# Mutating a nanobody against a PadR family regulator

The target is a PadR family transcriptional regulator from Bacteroidota.

Target sequence: MTEEEIISWIFLSIALASQTEPANIQEISNIADGINHAIPNHKELQTSISWLSKQLLISKFEKKYQLTDLGKLEYEKASKSTNILFGIWKNLELRIENINKNN

Starting nanobody, numbered sequentially along the chain: QVQLVETGGGLVQPGGSLRLSCTASGFTMNFDWMNWVRQAPGKGLEWLSRILPVVNIKKYADSVKGRFTISRDNAKNTLYLQMNSLQPDDTAVYFCARHVPWGGAIDGGFASWGQGTQVTVSS

Backbone model:
Amino acid sequence: MTEEEIISWIFLSIALASQTEPANIQEISNIADGINHAIPNHKELQTSISWLSKQLLISKFEKKYQLTDLGKLEYEKASKSTNILFGIWKNLELRIENINKNN
Amino acid sequence: QVQLVETGGGLVQPGGSLRLSCTASGFTMNFDWMNWVRQAPGKGLEWLSRILPVVNIKKYADSVKGRFTISRDNAKNTLYLQMNSLQPDDTAVYFCARHVPWGGAIDGGFASWGQGTQVTVSS
């Protein structure tokens, strides 16, 4: 998987796991496993969380994570055109690639 | 337009069982936190159970733990509540409810719910 595929996978997992309240790493990992049929390793989680935090797409409080307002907007843009889980993941990947191009 | 329709209620004797169904249209149920709640006569809403998006991780209120089982059929976009060992205190209107993603304060944190289905447990 590319870095953008991994980051978008973890972002989608945080988005779904934290819809009602901030989510801990185990809750995020459970959703990620449901999406990709693989448990994310420590490197995949920490690199993705670090990148997403630097882009102000997620926030952390007391070892729990949620989307920022900017993160919610990005998820909404990615989910607007599709009701297929893989489609949302692909759209998020493209949006993350665009952010990297502008860095 | 989002719609939730509950079915499967009815009259049952104490100790009996019922299975409630909730069919969704206008959204994909698998991407949302889905819940069962009930309202007994003259009482407020009581949260009973929820199922997480994508995965079959489930949570229950203590009052129904061990007797009720939530499940989801993604192909039918349908949520279920299997209710066993029903008692008169379970008499209520039962609703399925969808959380708002990132929670507006609509209807106690729920964006949508159906008209409900009556469950009556009586001798």
């Amino acid at each position: 998987m590319t870095e953008e595929e991994i980051i978008s996978w973890i972002f989608l997992s945080i988005a779904l796991a934290s819809q009602t309240e901030p989510a801990n790493i185990q809750e995020i990992s459970n959703i990620a496993d449901g999406i990709n049929h693989a448990i994310p390793n420590h490197k995949e989680l920490q690199t993705s969380i670090s990148w997403l935090s630097k882009q102000l797409l997620i926030s952390k409080f007391e070892k729990k994570y949620q989307l920022t307002d900017l993160g919610k907007l990005e998820y909404e843009k990615a989910s607007k055109s599709t009701n297929i889980l893989f489609g949302i993941w692909k759209n998020l990947e493209l949006r993350i690639e665009n952010i990297n191009k502008n860095n | 337009q989002v719609q939730l329709v509950e079915t499967g209620g009815g009259l049952v004797q104490p100790g009996g069982s019922l299975r409630l169904s909730c069919t969704a249209s206008g959204f994909t149920m698998n991407f949302d936190w889905m819940n069962w709640v009930r309202q007994a006569p003259g009482k407020g809403l009581e949260w009973l159970s929820r199922i997480l998006p994508v995965v079959n991780i489930k949570k229950y209120a203590d009052s129904v733990k061990g007797r009720f089982t939530i499940s989801r059929d993604n192909a039918k976009n349908t949520l279920y509540l299997q209710m066993n060992s029903l008692q008169p205190d379970d008499t209520a209107v039962y609703f399925c409810a969808r959380h708002v993603p990132w929670g507006g304060a609509i209807d106690g944190g729920f964006a949508s719910w159906g008209q409900g289905t009556q469950v009556t447990v009586s001798s």

All structures and outcomes here are computed predictions about the interface, not measurements.

## Trial 1: p.Val55Ile and p.Ile57Thr

Problem. The starting design, our first baseline, has no reliable pose from which to read contacts. In its CDR2, Val55 grows to isoleucine and Ile57 becomes a polar threonine. Is there any predicted binding penalty?

Solution. Yes, a penalty. The variant also lacks a reliable pose, so contacts cannot explain the result.

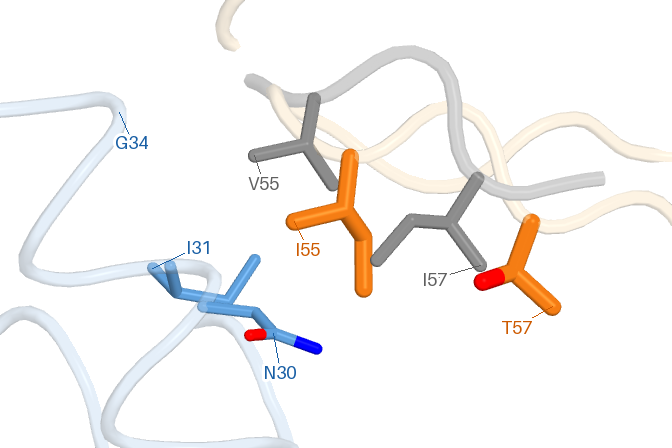
The p.Val55Ile and p.Ile57Thr sites with target Asn30, Ile31 and Gly34, showing old side chains in gray, new ones in orange and target residues in blue. Here and below, any dashes link polar atoms that lie close in one sampled model; the discussion ignores those that don't recur across predictions.

## Trial 2: p.Val100Lys and p.Trp102Phe

Problem. In CDR3, whose contacts are likewise unknown, Val100 becomes a charged lysine and Trp102 a smaller phenylalanine. Gain, loss or no change in predicted binding?

Solution. Loss. The nanobody's placement remains uncertain, leaving the cause open, and the baseline stays.

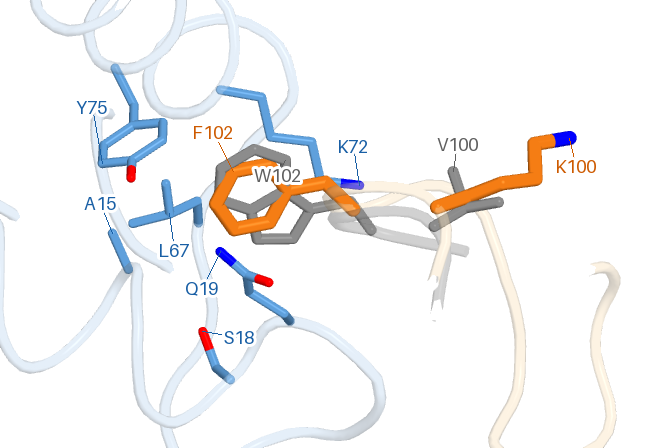
The p.Val100Lys and p.Trp102Phe sites with target Gln19, Leu67, Lys72 and Tyr75.

## Trial 3: p.His99Leu and p.Trp102Leu

Problem. Leucines replace the rings of CDR3 His99 and Trp102, neither of which has a defined partner. Answer with up, down or flat: where does modelled binding go?

Solution. Down. With no dependable pose before or after, there is no structural explanation to offer.

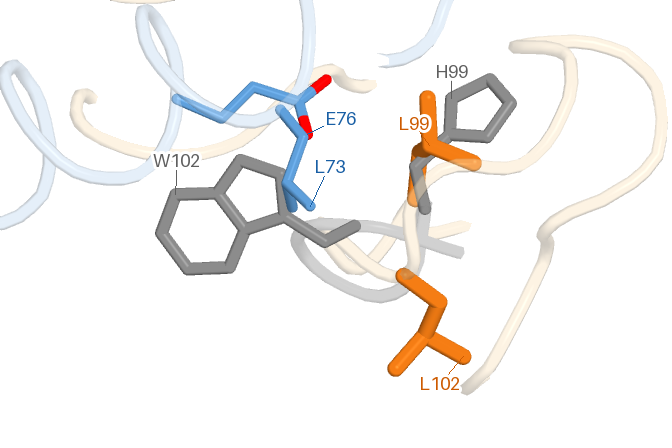
The p.His99Leu and p.Trp102Leu sites with target Leu73 and Glu76, the old binder laid onto the new pose.

## Trial 4: p.Met29Leu and p.Phe31Asn

Problem. In CDR1, also without defined contacts, Met29 becomes leucine and aromatic Phe31 becomes a small, polar asparagine. Does this improve predicted binding, or is it a liability?

Solution. It improves predicted binding, and both mutations enter the baseline. A credible pose emerges, with binder Asn31 hydrogen-bonding to the backbone of Asn83 in a target loop. Binder Leu29 makes no consistent contact. The amide may help locate CDR1 through a bond that phenylalanine's side chain cannot form, although the paired change prevents assigning credit.

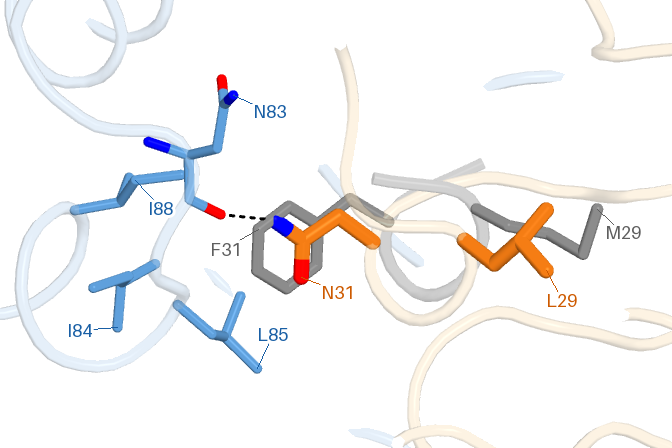
The p.Met29Leu and p.Phe31Asn sites with target Asn83, Ile84, Leu85 and Ile88.

## Trial 5: p.Ile57Val and p.Pro101Leu

Problem. In the new baseline, CDR2 Ile57 rests against target Asn30, and CDR3 Pro101 against target Gln19. Is any binding penalty expected from valine and leucine in their respective places?

Solution. Yes, a penalty, and the pose becomes uncertain. Shortening the isoleucine may weaken packing, while losing proline's ring may loosen CDR3.

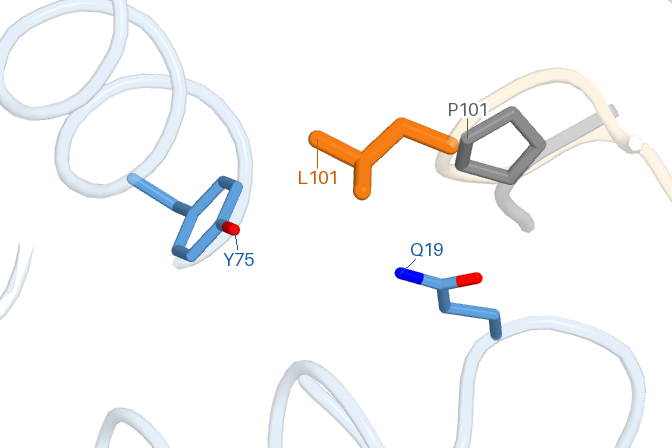
The p.Pro101Leu site with target Gln19 and Tyr75.

## Trial 6: p.Ile57Val and p.Gly108Leu

Problem. Binder Ile57, against target Asn30, again becomes valine. CDR3 Gly108, which has no regular target partner, becomes leucine. Gain, loss or no change in computed binding?

Solution. Loss, with no trustworthy pose. The shared valine is a suspect in both this trial and the previous one, but replacing a flexible glycine could also distort CDR3.

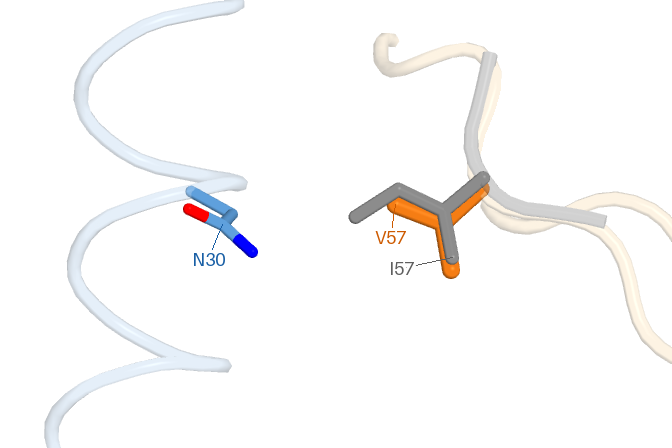
The p.Ile57Val site with target Asn30.

## Trial 7: p.Val54Ala and p.His99Gln

Problem. CDR2 Val54, lying against target Gly34, Ile35 and Leu85, shrinks to alanine. CDR3 His99, against target Thr20, becomes glutamine. Is predicted binding up, down or flat?

Solution. Up, by a large margin, and both mutations join the baseline. Ala54 keeps only the contact with target Leu85, and Gln99 still meets target Thr20.

Nearby contacts rearrange. Binder Trp33 trades target Thr20 for target Ile31, which binder Val55 releases. Binder Arg50 now reaches target Thr20, and binder Leu52 reaches target Leu16. Less bulk may let the nanobody settle better onto these hydrophobic helix residues, though either mutation could be responsible.

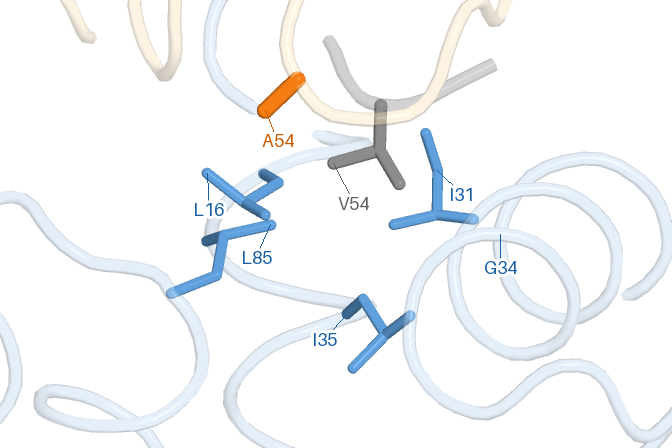
The p.Val54Ala site with target Leu16, Ile31, Gly34, Ile35 and Leu85.

## Trial 8: p.Lys59His and p.Val100Leu

Problem. CDR2 Lys59 forms salt bridges with target Glu21 and Glu27, while CDR3 Val100 grazes target Gln19. Do histidine and leucine, respectively, improve modelled binding, or are they a liability?

Solution. They are a liability. His59 finds no lasting partner, Leu100 still only brushes target Gln19, and binder Arg50 leaves target Thr20. Histidine, shorter and mostly uncharged, is probably a poor substitute for lysine beside the glutamates.

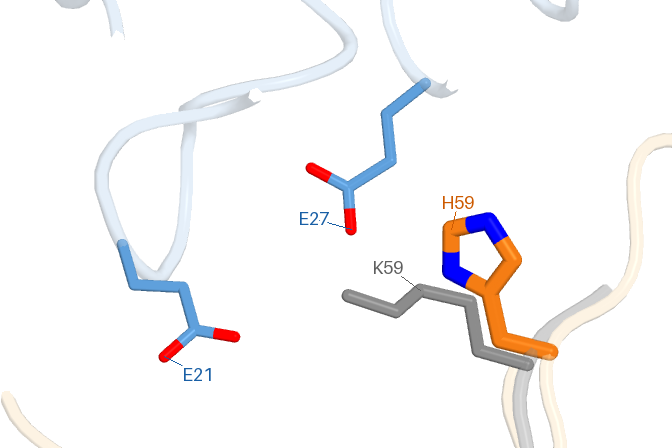
The p.Lys59His site with target Glu21 and Glu27.

## Trial 9: p.Trp33Tyr and p.Arg50Gly

Problem. CDR1 Trp33 hydrogen-bonds to the backbone of target Leu16 and presses against target Gln19 and Ile31. CDR2 Arg50 meets target Thr20. Any predicted binding penalty from changing them to tyrosine and glycine?

Solution. Yes, a large one, and no convincing pose remains. Tyrosine may not reproduce tryptophan's bonding geometry, and glycine removes the arginine side chain entirely, so either could undermine this patch.

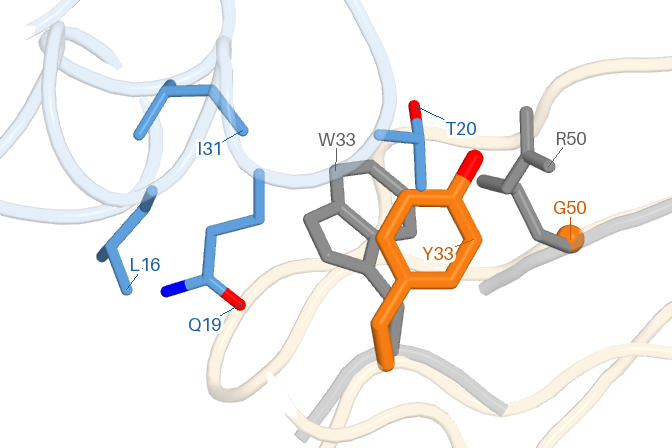
The p.Trp33Tyr and p.Arg50Gly sites, laid onto the baseline pose, with target Leu16, Gln19, Thr20 and Ile31.

## Trial 10: p.Asn30Gln and p.Trp102Gln

Problem. The binder's CDR1 Asn30 hydrogen-bonds to the backbone of target Asn83. CDR3 Trp102 bonds to the backbone of target Ser18, pairs backbone to backbone with target Gln19, and nestles against target Gln19, Leu67, Lys72 and Tyr75. Both become glutamine. Gain, loss or no change in expected binding?

Solution. A large loss, leaving the pose unresolved. Glutamine can form hydrogen bonds but probably cannot replace tryptophan's broad packing surface. Lengthening binder residue 30 may also misplace its amide.

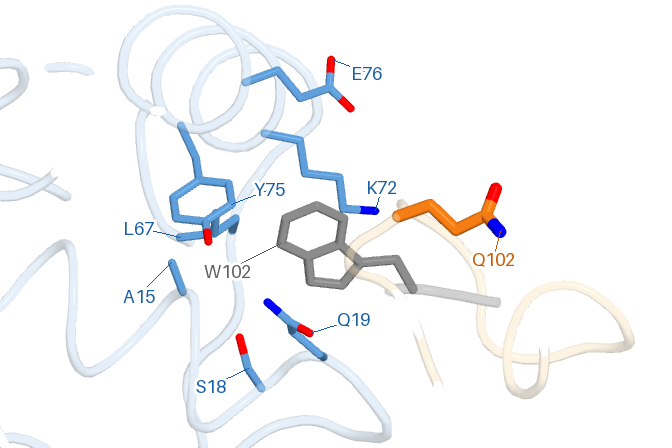
The p.Trp102Gln site, laid onto the baseline pose, with target Ser18, Gln19, Leu67, Lys72 and Tyr75.

## Trial 11: p.Ala54Val and p.Pro101Leu

Problem. Binder Ala54, touching target Leu85, returns to valine, and binder Pro101, touching target Gln19, becomes leucine. Up, down or flat: how does computed binding respond?

Solution. Down, steeply, with no reliable placement. Restored bulk at position 54 may disturb the fit reached in trial 7, but the missing proline could matter as much.

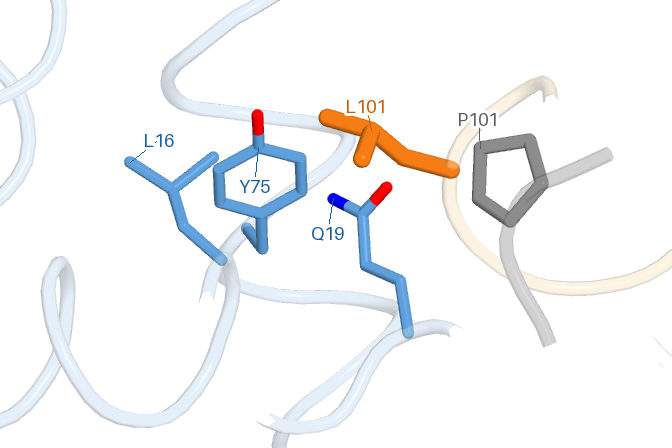
The p.Pro101Leu site, laid onto the baseline pose, with target Leu16, Gln19 and Tyr75.

## Trial 12: p.Gln99Thr and p.Trp102Tyr

Problem. Binder Gln99, against target Thr20, becomes threonine. Binder Trp102, bonded to target Ser18 and Gln19 and lying against Leu67, Lys72 and Tyr75, becomes tyrosine. Is this an improvement or a liability for predicted binding?

Solution. A liability. Thr99 still meets target Thr20. Tyr102 keeps the backbone bond to target Gln19 and much of the packing. It gains packing and a hydrogen bond at target Ala15, the latter to the backbone, but loses target Ser18 and Tyr75. Elsewhere, binder Arg50 leaves target Thr20, and binder Lys59 loses its bridge to target Glu21. The smaller side chains may seat CDR3 differently, at a cost to CDR2.

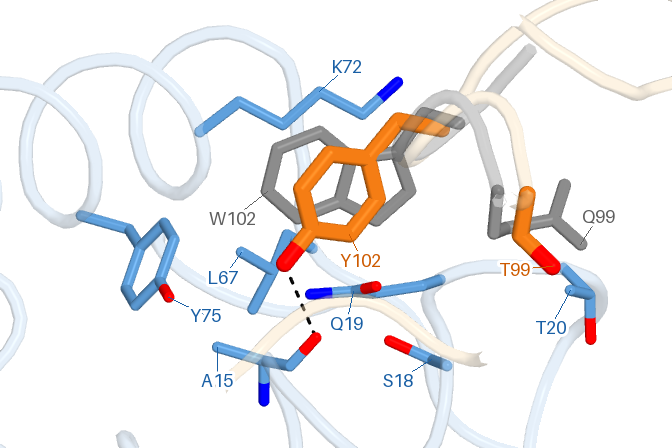
The p.Gln99Thr and p.Trp102Tyr sites with target Ala15, Ser18, Gln19, Thr20 and Tyr75.

## Trial 13: p.Gln99Asn and p.Gly104Leu

Problem. In CDR3, Gln99 rests on target Thr20, which Gly104 just skims. Any modelled binding penalty from asparagine at 99 and leucine at 104?

Solution. Yes, a penalty. Asn99 only brushes target Gln19 and Thr20, and Leu104 makes no persistent contact. The shorter amide seems to lack reach, while the leucine adds bulk without compensating packing.

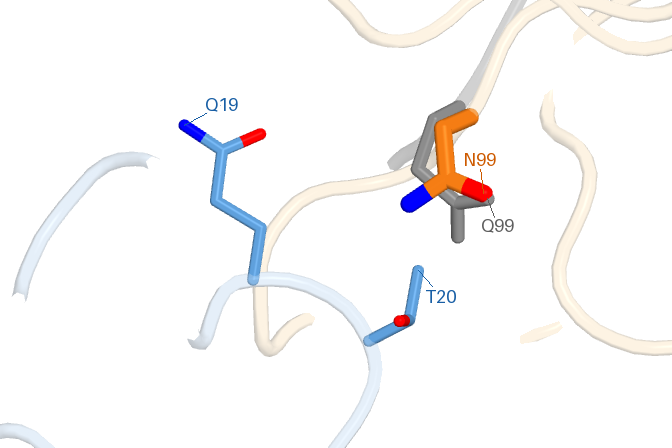
The p.Gln99Asn site with target Gln19 and Thr20.

## Trial 14: p.Asp32Ser and p.Pro101Leu

Problem. CDR1 Asp32, with no consistent target contact, becomes serine. Binder Pro101, against target Gln19, becomes leucine. Gain, loss or no change in predicted binding?

Solution. A large loss, and the pose is again doubtful. The recurring leucine suggests that proline's rigidity matters, although the aspartate might support CDR1 without touching the target.

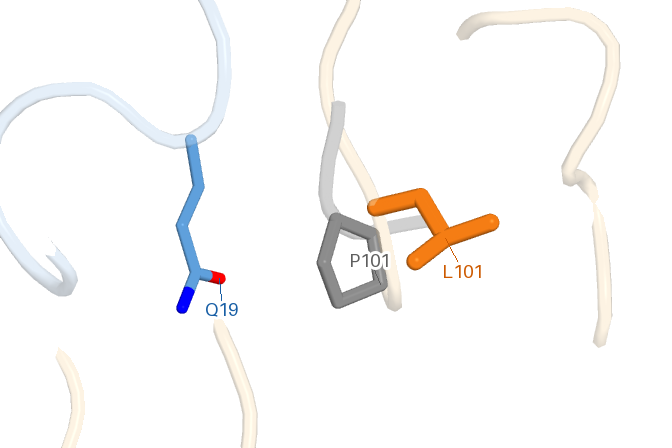
The p.Pro101Leu site, laid onto the baseline pose, with target Gln19.

## Trial 15: p.Asn31Phe and p.Pro101Leu

Problem. Binder Asn31, bonded to the backbone of target Asn83 and touching target Leu85, reverts to phenylalanine. Binder Pro101, on target Gln19, becomes leucine. Does expected binding go up, down or stay flat?

Solution. Down, sharply. Phe31 spreads over target Asn83, Ile84, Leu85 and Ile88 but forfeits the hydrogen bond, while Leu101 still meets target Gln19. Binder Ala54 loses target Leu85, and binder Trp102 swaps its bond to target Ser18 for one to target Glu76. Broader hydrophobic contact apparently does not repay the disturbed fit, to which either mutation may contribute.

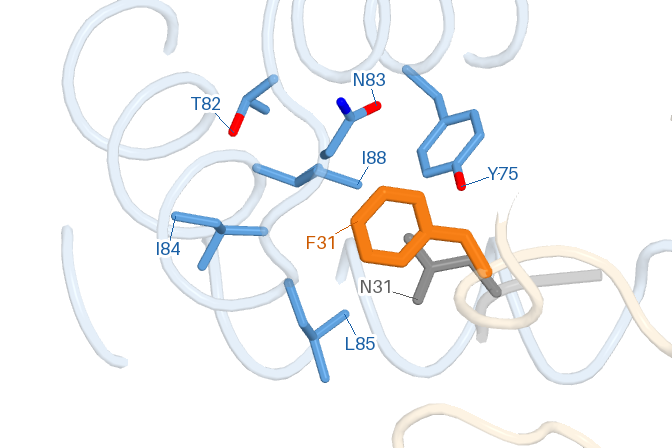
The p.Asn31Phe site with target Asn83, Ile84, Leu85 and Ile88.

## Trial 16: p.Arg50Ile and p.Gly104Glu

Problem. Binder Arg50 leans on target Thr20, and binder Gly104 lightly touches it. Do isoleucine and glutamate, respectively, improve computed binding, or are they a liability?

Solution. They are a major liability, and no clear pose results. Isoleucine may lack arginine's reach, while glutamate may bring unwelcome negative charge near the target loop carrying Glu21.

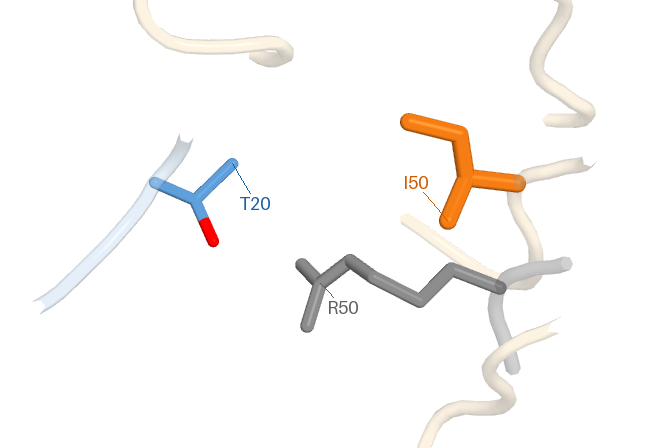
The p.Arg50Ile site with target Thr20.

## Trial 17: p.Arg50His and p.Val55Thr

Problem. In CDR2, Arg50 contacts target Thr20, and Val55 covers target Gly34 and Ile35. Any predicted binding penalty from histidine at 50 and threonine at 55?

Solution. Yes, a heavy one, and the placement is uncertain, as with the earlier Arg50 replacements. Histidine may be too short. Threonine resembles valine in shape but would put a hydroxyl against a nonpolar helix surface.

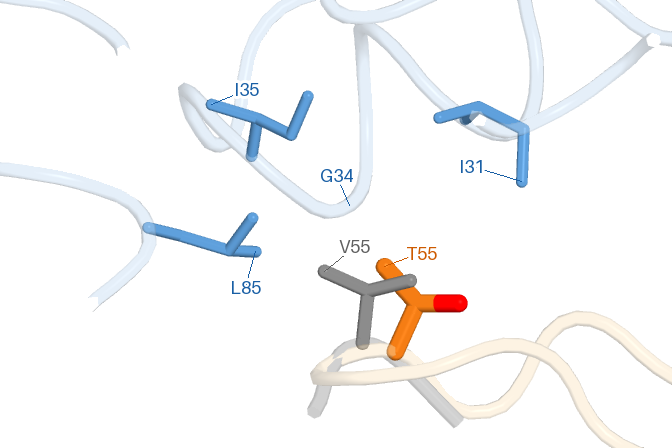
The p.Val55Thr site, laid onto the baseline pose, with target Ile31, Gly34, Ile35 and Leu85.

## Trial 18: p.Trp33Phe and p.Lys59Tyr

Problem. Binder Trp33, bonded to the backbone of target Leu16 and touching target Gln19 and Ile31, becomes phenylalanine. Binder Lys59, bridging target Glu21 and Glu27, becomes tyrosine. Gain, loss or no change in modelled binding?

Solution. A large loss. Phe33 touches target Leu16 and Gln19 without the hydrogen bond, and Tyr59 merely grazes target Ala17 and Ile31. Binder Arg50 and Gln99 both leave target Thr20. Binder Asn31 shifts its packing from target Leu85 to Asn83 and Ile84, and binder Leu52 gains target Ile31. This new packing probably cannot replace the lost hydrogen bond and salt bridges.

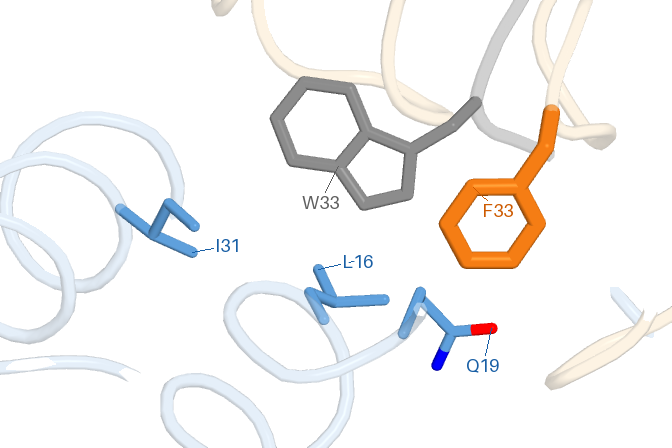
The p.Trp33Phe site with target Leu16, Gln19 and Ile31.

## The resulting design

The best design is the trial 7 baseline, carrying p.Met29Leu, p.Phe31Asn, p.Val54Ala and p.His99Gln. It is predicted to bind far better than the start, with moderate confidence in its interface.

Final sequence: QVQLVETGGGLVQPGGSLRLSCTASGFTLNNDWMNWVRQAPGKGLEWLSRILPAVNIKKYADSVKGRFTISRDNAKNTLYLQMNSLQPDDTAVYFCARQVPWGGAIDGGFASWGQGTQVTVSS

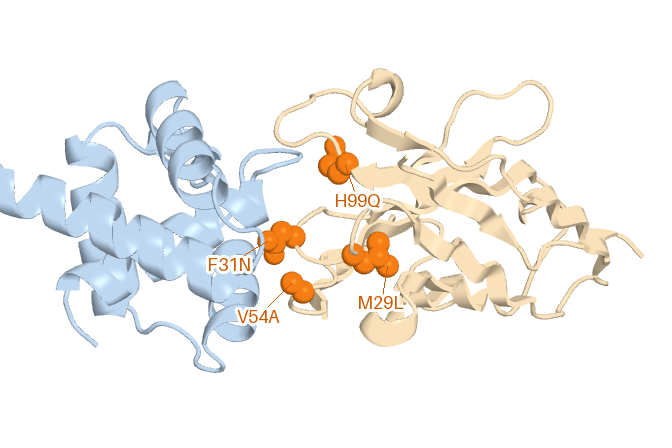
The final complex, with the target pale blue, the binder pale orange and side chains that differ from the start as orange spheres.

## What this target wants from a binder

Because the mutations come in pairs, preferences at single positions remain inferences. Around target Leu16 to Thr20, the predictions favor tryptophans at binder positions 33 and 102, combining broad packing with hydrogen bonds to the target backbone. They also favor rigid binder Pro101 against target Gln19, and long, polar binder Arg50 and Gln99 against target Thr20.

Target Glu21 and Glu27 appear to suit a long, positive side chain, binder Lys59. The backbone of target Asn83 suits small amides at binder positions 30 and 31. CDR2 supplies nonpolar packing: Leu52 on target Leu16, a small Ala54 on target Leu85, and Val55 and Ile57 along the target helix from Asn30 to Ile35.

The predictions disfavor variants that shrink either tryptophan, shorten Arg50 or Ile57, remove the charge of Lys59, replace Pro101 with leucine, or add bulk at Gly104 or Gly108. Overall, they favor keeping the hydrogen bonds and salt bridges in place over adding hydrophobic surface.